Researcher: The site on this DUF4065 domain-containing protein from Hyphomicrobiales mixes exposed aromatic rings with charged side chains and polar loops. How does a nanobody cover the greasy parts while satisfying the polar ones?

The target is: MYEARKICNFLLANYDAVEFDITNLRINKLLYFIQVGALRQTPEGIIRNHFEAWQFGPVIRPVFDAFKGYKDAPIKAPAEYLDYASGRTIPVPHDDIREDHQKIIRREFLNYSRFTTGQLVSLSHETNGPWDLVYKAYLADPTRSPRISNQIIRQHMIGENSSTVKH

The starting nanobody is: QVQLVESGGGLVQAGGSLRLSCTASGYTDGILEEAWYRQAPGKERELVAAILDIGYTQYADSVKGRFTISRDNTKNTVSLQMDSLKPEDTAVYYCNALVWDDSGDDSRGFWGQGTQVTVSS

Here is the predicted structure of the unmutated complex.
């Protein structure tokens, strides 16, 4: 599993942010669907960070913070961290992502890039989906953590498989 | 801790306007998003409008084109301008904020006490 800013920088290196409208809000939605897609193939997925259920759909807070300065504009530069060895802020490296994981990331990114950011928010809000269950619990007690766990995502996938006749 | 205080509710005739305000105090630097919810008698609480710290807005379909959410960062105030009010807009309106600080890993929500809006036909 990878820290989410590594996956963000992979996407930014491989896809033009203006062409694909890669904004802070949009990349957070795309990361969510990438993790959902990865969880269909591996029990742990590929993203180490947890998502939170915000009004605007699932968000990884460290990703939101890293790109906050762009507001609603396309992201023009990779997320950075302080490298203590050099004393400089440098891009989070993304060259160590396994090839089989890169294939999952590219596939899910391209599949969901067909939707607008608003459509991605609406897709994440699916009734009785992972966001909706956490959101309803948050409305009942908003001081609780709005965390969307991999377990709640996987339980939703199991429910879909059980109610859907397989070919 | 964040404390939210709503104001601007009241009685108005159908077709009229009101402006709700929500002022945040306490640890306001960590506010990530703010929203207005409403709850009519016998109904569930529903989202009306939301605004991200970075400026994105979202509206319930029933209020699109009539309501406008905005934020004044210098006063830590989020406002809801409500135009073309209808009797079905009658509800208690609640301000909500999602906040993060260094004391915990997860964000947390805070609510105001609510303000009554009554739209007469």

Modeller: The structures and effects I describe come from a prediction model, and real binding may differ. Numbering runs sequentially along each chain, with no antibody scheme.

Researcher: The binder's A97, in CDR3, only grazes target Y138. Where does A97P stand against the parent sequence?

Modeller: Far behind in predicted binding, with no reliable pose. So slight a contact doesn't explain that; proline may distort the backbone at the base of CDR3.

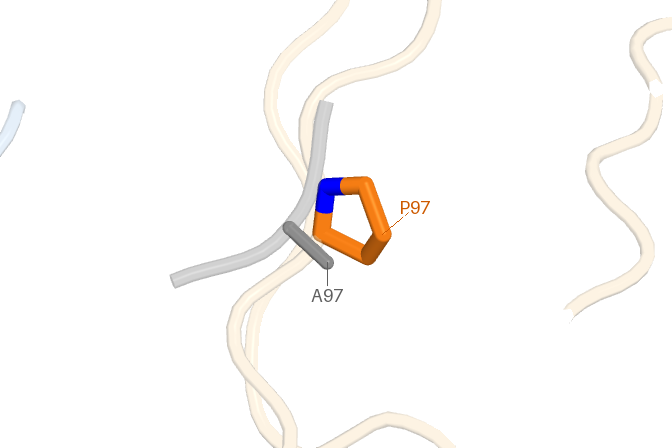
A97P laid onto the parent's pose, with the old side chain gray and the new one orange; target residues, blue in these close-ups, are too distant to appear here. Each close-up shows one of several predicted models, with close polar atoms joined by dashes; the text goes by what most predictions agree on, which may be fewer bonds.

Researcher: Binder S107, in CDR3, hydrogen-bonds to target E52 through both backbone and side chain. Does S107A hurt?

Modeller: Yes, predicted binding suffers badly, and the complex has no dependable arrangement. Alanine removes only the hydroxyl, so that group's bond to E52 probably anchors the loop.

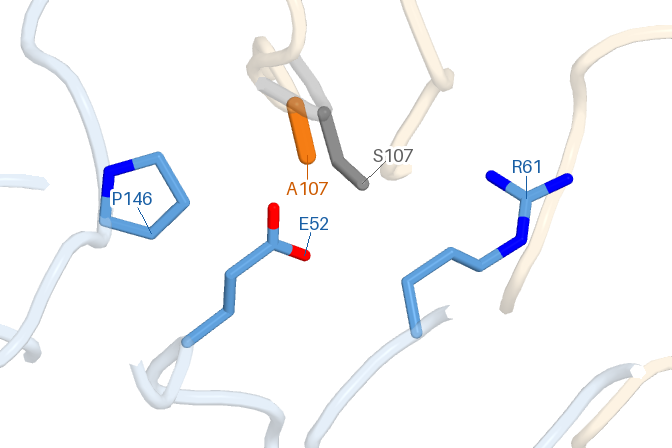
S107A with target E52, R61 and P146.

Researcher: Binder Q58, in CDR2, rests against target F56. What happens with Q58H?

Modeller: Expected binding drops sharply, and the model cannot place the nanobody with confidence. A rigid ring may fit poorly where a flexible chain lay.

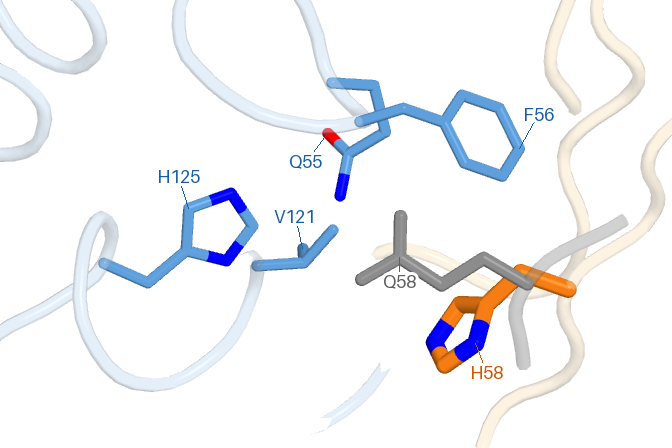
Q58H with target Q55, F56, V121 and H125.

Researcher: In CDR1, binder L32 lies against target W54. What does L32Y do?

Modeller: It strengthens predicted binding and joins the parent sequence. Y32 keeps W54, reaches target R61, F64 and D65, and hydrogen-bonds to D65. The backbone of binder D105 also gains a bond to R61. Tyrosine likely suits this mixed patch by offering a ring to the aromatics and a hydroxyl to the acid.

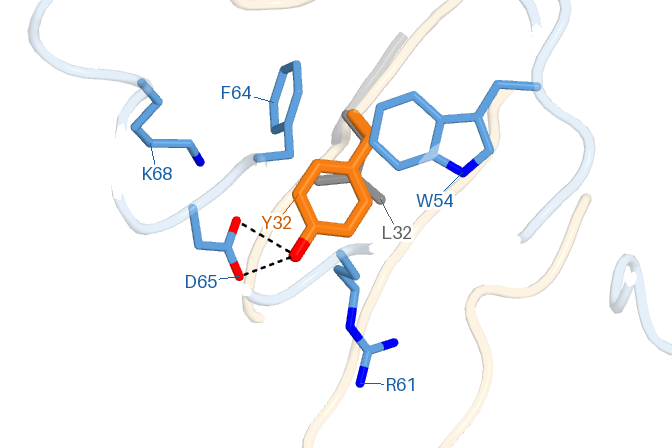
L32Y with target W54, R61, F64, D65 and K68.

Researcher: In this parent, binder Q58 touches target F56 and also hydrogen-bonds to Q55. Up, down or flat after Q58M?

Modeller: Up, by prediction, so M58 is carried forward. It gives up the hydrogen bond but packs against both Q55 and F56, and binder A50 picks up a contact with Q55. A flexible, nonpolar chain can probably mould to this surface better than the amide or histidine's ring.

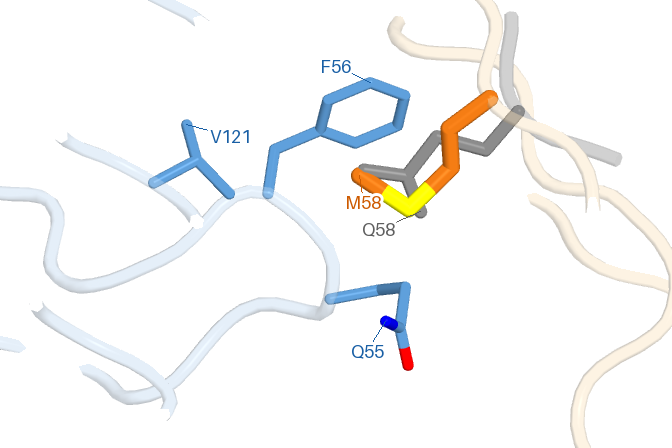
Q58M with target Q55, F56 and V121.

Researcher: Back to binder S107 and its bonds to target E52. How does S107L compare with the parent?

Modeller: It is predicted to fall far behind, with no trustworthy pose. Both a small and a large nonpolar replacement fare badly, which points to the missing hydroxyl more than to size.

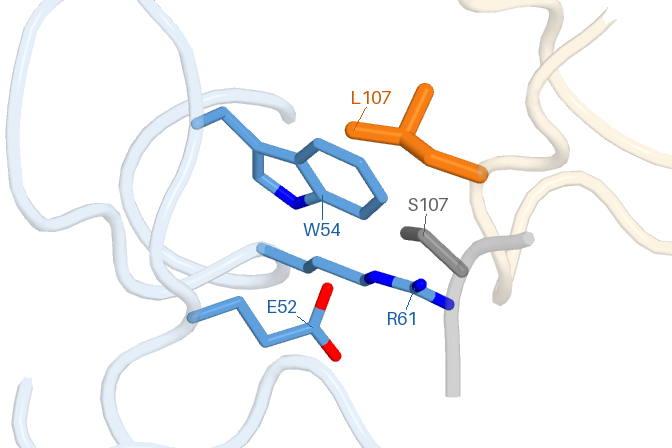
S107L with target E52, W54 and R61.

Researcher: Binder R108, in CDR3, just brushes target Y138. Is R108K harmful?

Modeller: No, it is essentially neutral in the model, and the parent keeps arginine. Lysine skims Y138 and P142, while binder A50 loses its Q55 contact. The charge is preserved and neither side chain engages much, which may be why little changes.

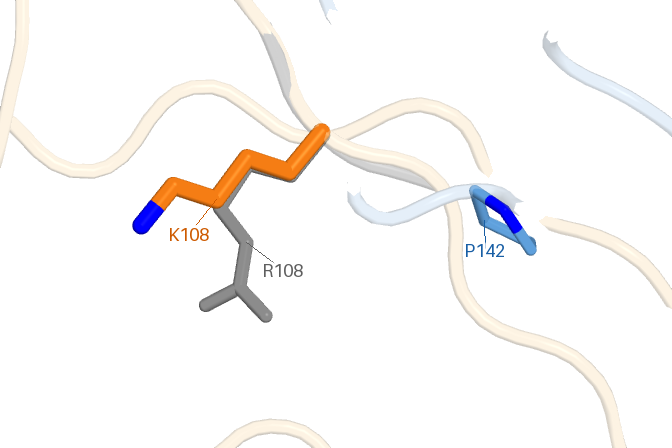
R108K with target P142.

Researcher: Binder E33, in CDR1, lies against target W54, Q55 and F56 and hydrogen-bonds to the Q55 backbone. Suppose we introduce E33Y?

Modeller: Predicted binding decreases greatly, and no convincing pose emerges. Tyrosine probably crowds this close-fitting spot and cannot reproduce glutamate's bond to the backbone, despite the aromatic neighbours.

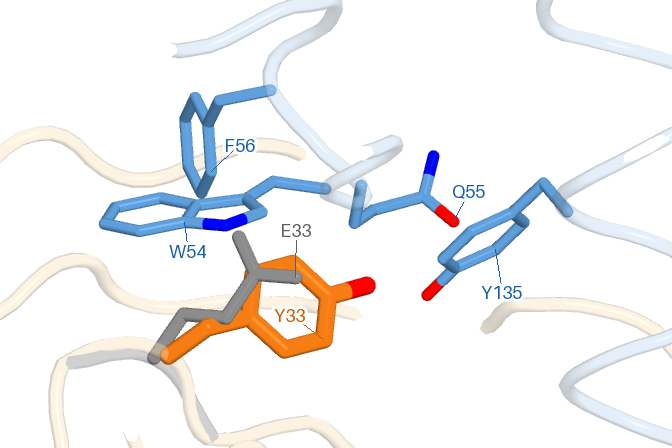
E33Y laid onto the parent's pose, with target W54, Q55, F56 and Y135.

Researcher: The backbone of binder G109, in CDR3, hydrogen-bonds to target Y138. What is the effect of G109P?

Modeller: Computed binding holds steady, and glycine stays. Proline trades that bond for packing on Y138 and P142. Binder D106 also loses its hydrogen bonds to target H50 and S145 while settling against P146 and R147. The gains and losses seem to cancel.

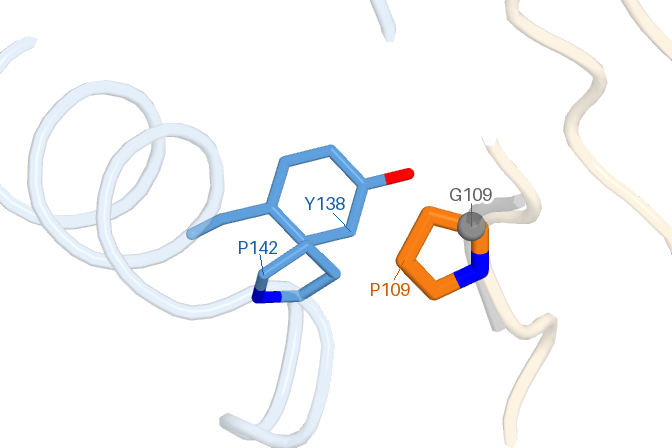
G109P with target Y138 and P142.

Researcher: Binder M58 covers target Q55 and F56. Up, down or flat with M58L?

Modeller: Down, in the prediction, so methionine remains. Leucine keeps F56 but loses Q55. Being nonpolar is apparently not enough: with histidine also faring poorly, the position seems to prefer a long, unbranched chain.

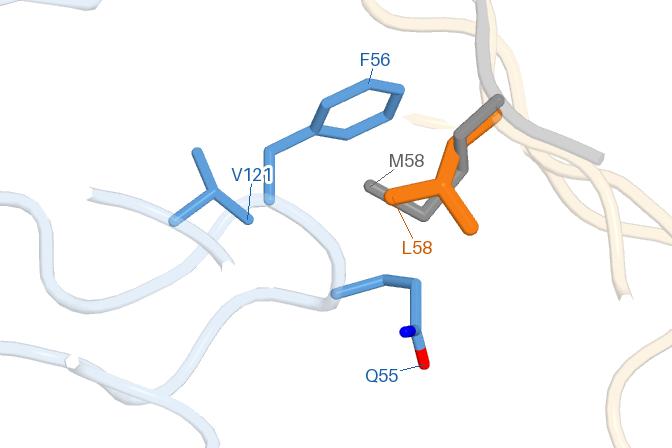
M58L with target Q55, F56 and V121.

Researcher: Binder D106, in CDR3, hydrogen-bonds to target H50 and S145 and forms a salt bridge with R147, though it sits near the like charge of E52. Where does D106E stand?

Modeller: Behind the parent in expected binding. Glutamate keeps the salt bridge and the S145 bond, packs on S145 and P146, and escapes E52. But the H50 bond goes, as does binder A50's contact with Q55. G109P also loses the H50 bond without penalty, so the contacts don't fully explain this; the longer chain may fit the loop less well.

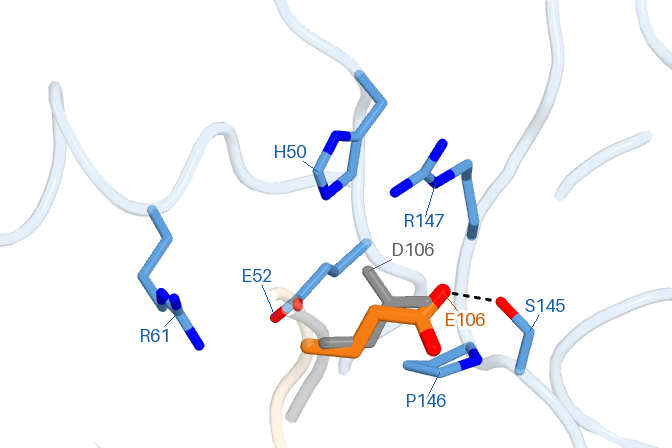
D106E with target H50, E52, R61, S145, P146 and R147.

Researcher: Next door, binder D105 hydrogen-bonds to target R61 through its backbone. Does D105W cost anything?

Modeller: Yes, predicted binding suffers heavily. Tryptophan finds no lasting contact, and the binder loses others too: A50 with target Q55, L98 with Y138, and D106 with H50. The bulky ring, or the lost charge, may unsettle CDR3 as a whole.

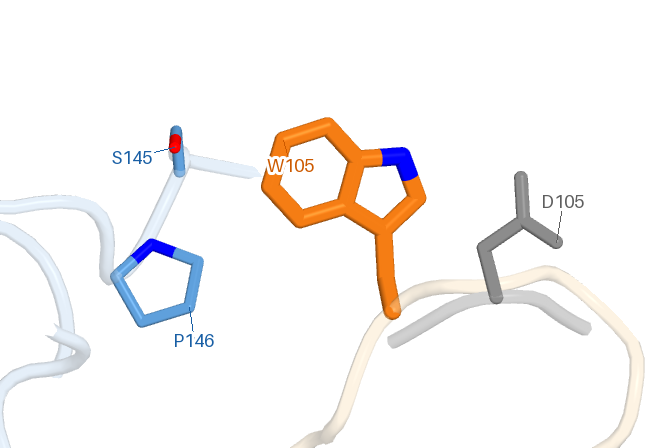
D105W, with the parent binder laid onto the new pose, beside target S145 and P146.

Researcher: Binder I51, in CDR2, is only just in reach of target F56. What happens if we introduce I51Y?

Modeller: Modelled binding stays put, and the parent keeps isoleucine. Tyrosine's contact with F56 is just as marginal, so the side chain probably contributes little to the interface.

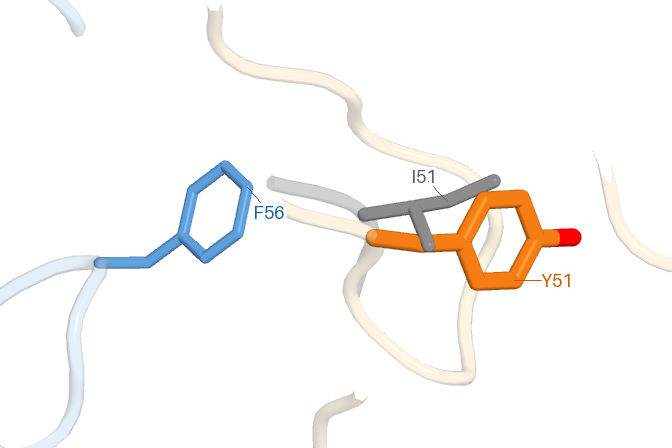
I51Y with target F56.

Researcher: Take binder D106 again, with its links to target H50, S145 and R147. What does D106Y do?

Modeller: It greatly weakens predicted binding, leaving the pose uncertain. Tyrosine can hydrogen-bond, but it has no charge for R147 and is probably too large for this polar niche.

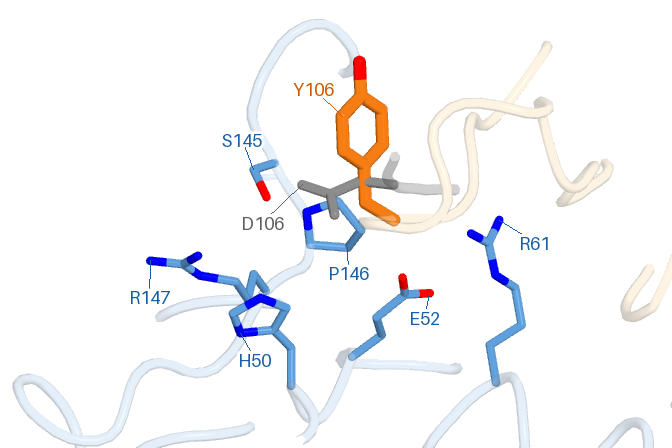
D106Y with target H50, E52, R61, S145, P146 and R147.

Researcher: And D106W, replacing that same aspartate and its contacts: up, down or flat?

Modeller: Far down in the prediction, again without a credible pose. Glutamate costs less than either ring, which suggests that this position needs both negative charge and compactness.

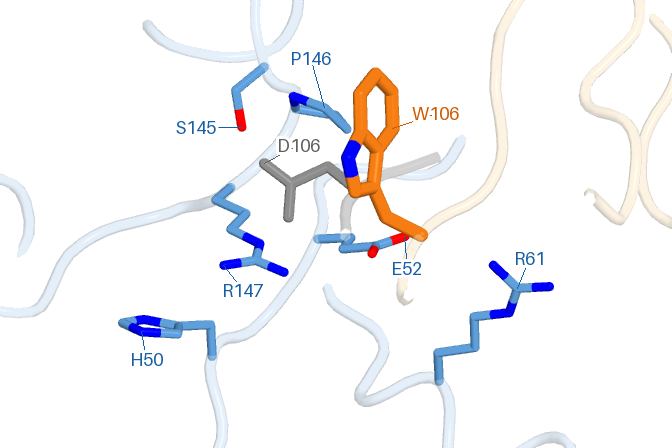
D106W with target H50, E52, R61, S145, P146 and R147.

Researcher: Binder G104, in CDR3, has no persistent contact with the target. How does G104R stand against the parent?

Modeller: Ahead in predicted binding, and it is kept. Arginine hydrogen-bonds to the backbone of target T143 and R144. Binder D105 swaps its R61 bond for a backbone bond and a salt bridge to R147. Binder D106 packs on R147, losing its H50 bond but moving clear of E52. Arginine's long reach likely catches the target loop's carbonyls and helps turn both aspartates toward R147.

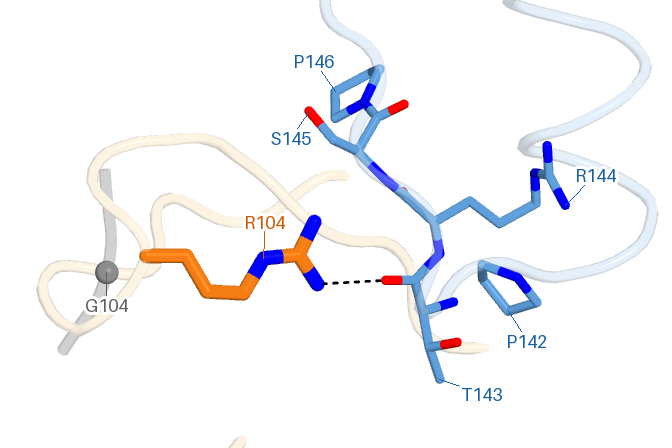
G104R with target P142, T143, R144, S145 and P146.

Researcher: Which design comes out best overall?

Modeller: The one carrying L32Y/Q58M/G104R, which is predicted to bind far better than the start and has a confidently modelled interface.

Its sequence is: QVQLVESGGGLVQAGGSLRLSCTASGYTDGIYEEAWYRQAPGKERELVAAILDIGYTMYADSVKGRFTISRDNTKNTVSLQMDSLKPEDTAVYYCNALVWDDSRDDSRGFWGQGTQVTVSS

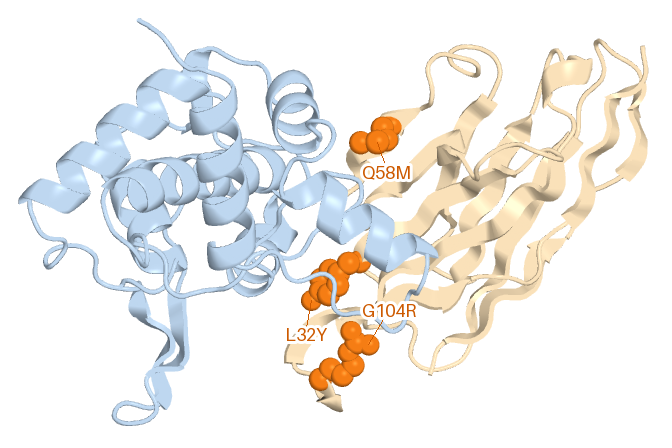
The whole final complex, with the target pale blue, the binder pale orange and the side chains that differ from the start as orange spheres.

Researcher: So what does this target want from a binder?

Modeller: The predictions favor close coverage of target W54, Q55, F56 and F64. On the binder, that means tyrosine at 32, whose hydroxyl can reach target D65, glutamate at 33 to bond with the target backbone, and flexible methionine at 58. Binder Y37, L52, D53, I54, Y56, L98, W100 and W111 also line the interface, though no mutant tests them.

In CDR3, the predictions favor precise polar partners: arginine at 104 for the backbone of target T143 and R144, aspartates at 105 and 106 for R147, and serine at 107 for E52. Binder positions 51, 108 and 109 tolerate the mutations tried, with no expected gain. The model argues against proline at 97, the bulky aromatics tried at 33, 105 and 106, a longer acid at 106, histidine or leucine at 58, and losing the hydroxyl at 107.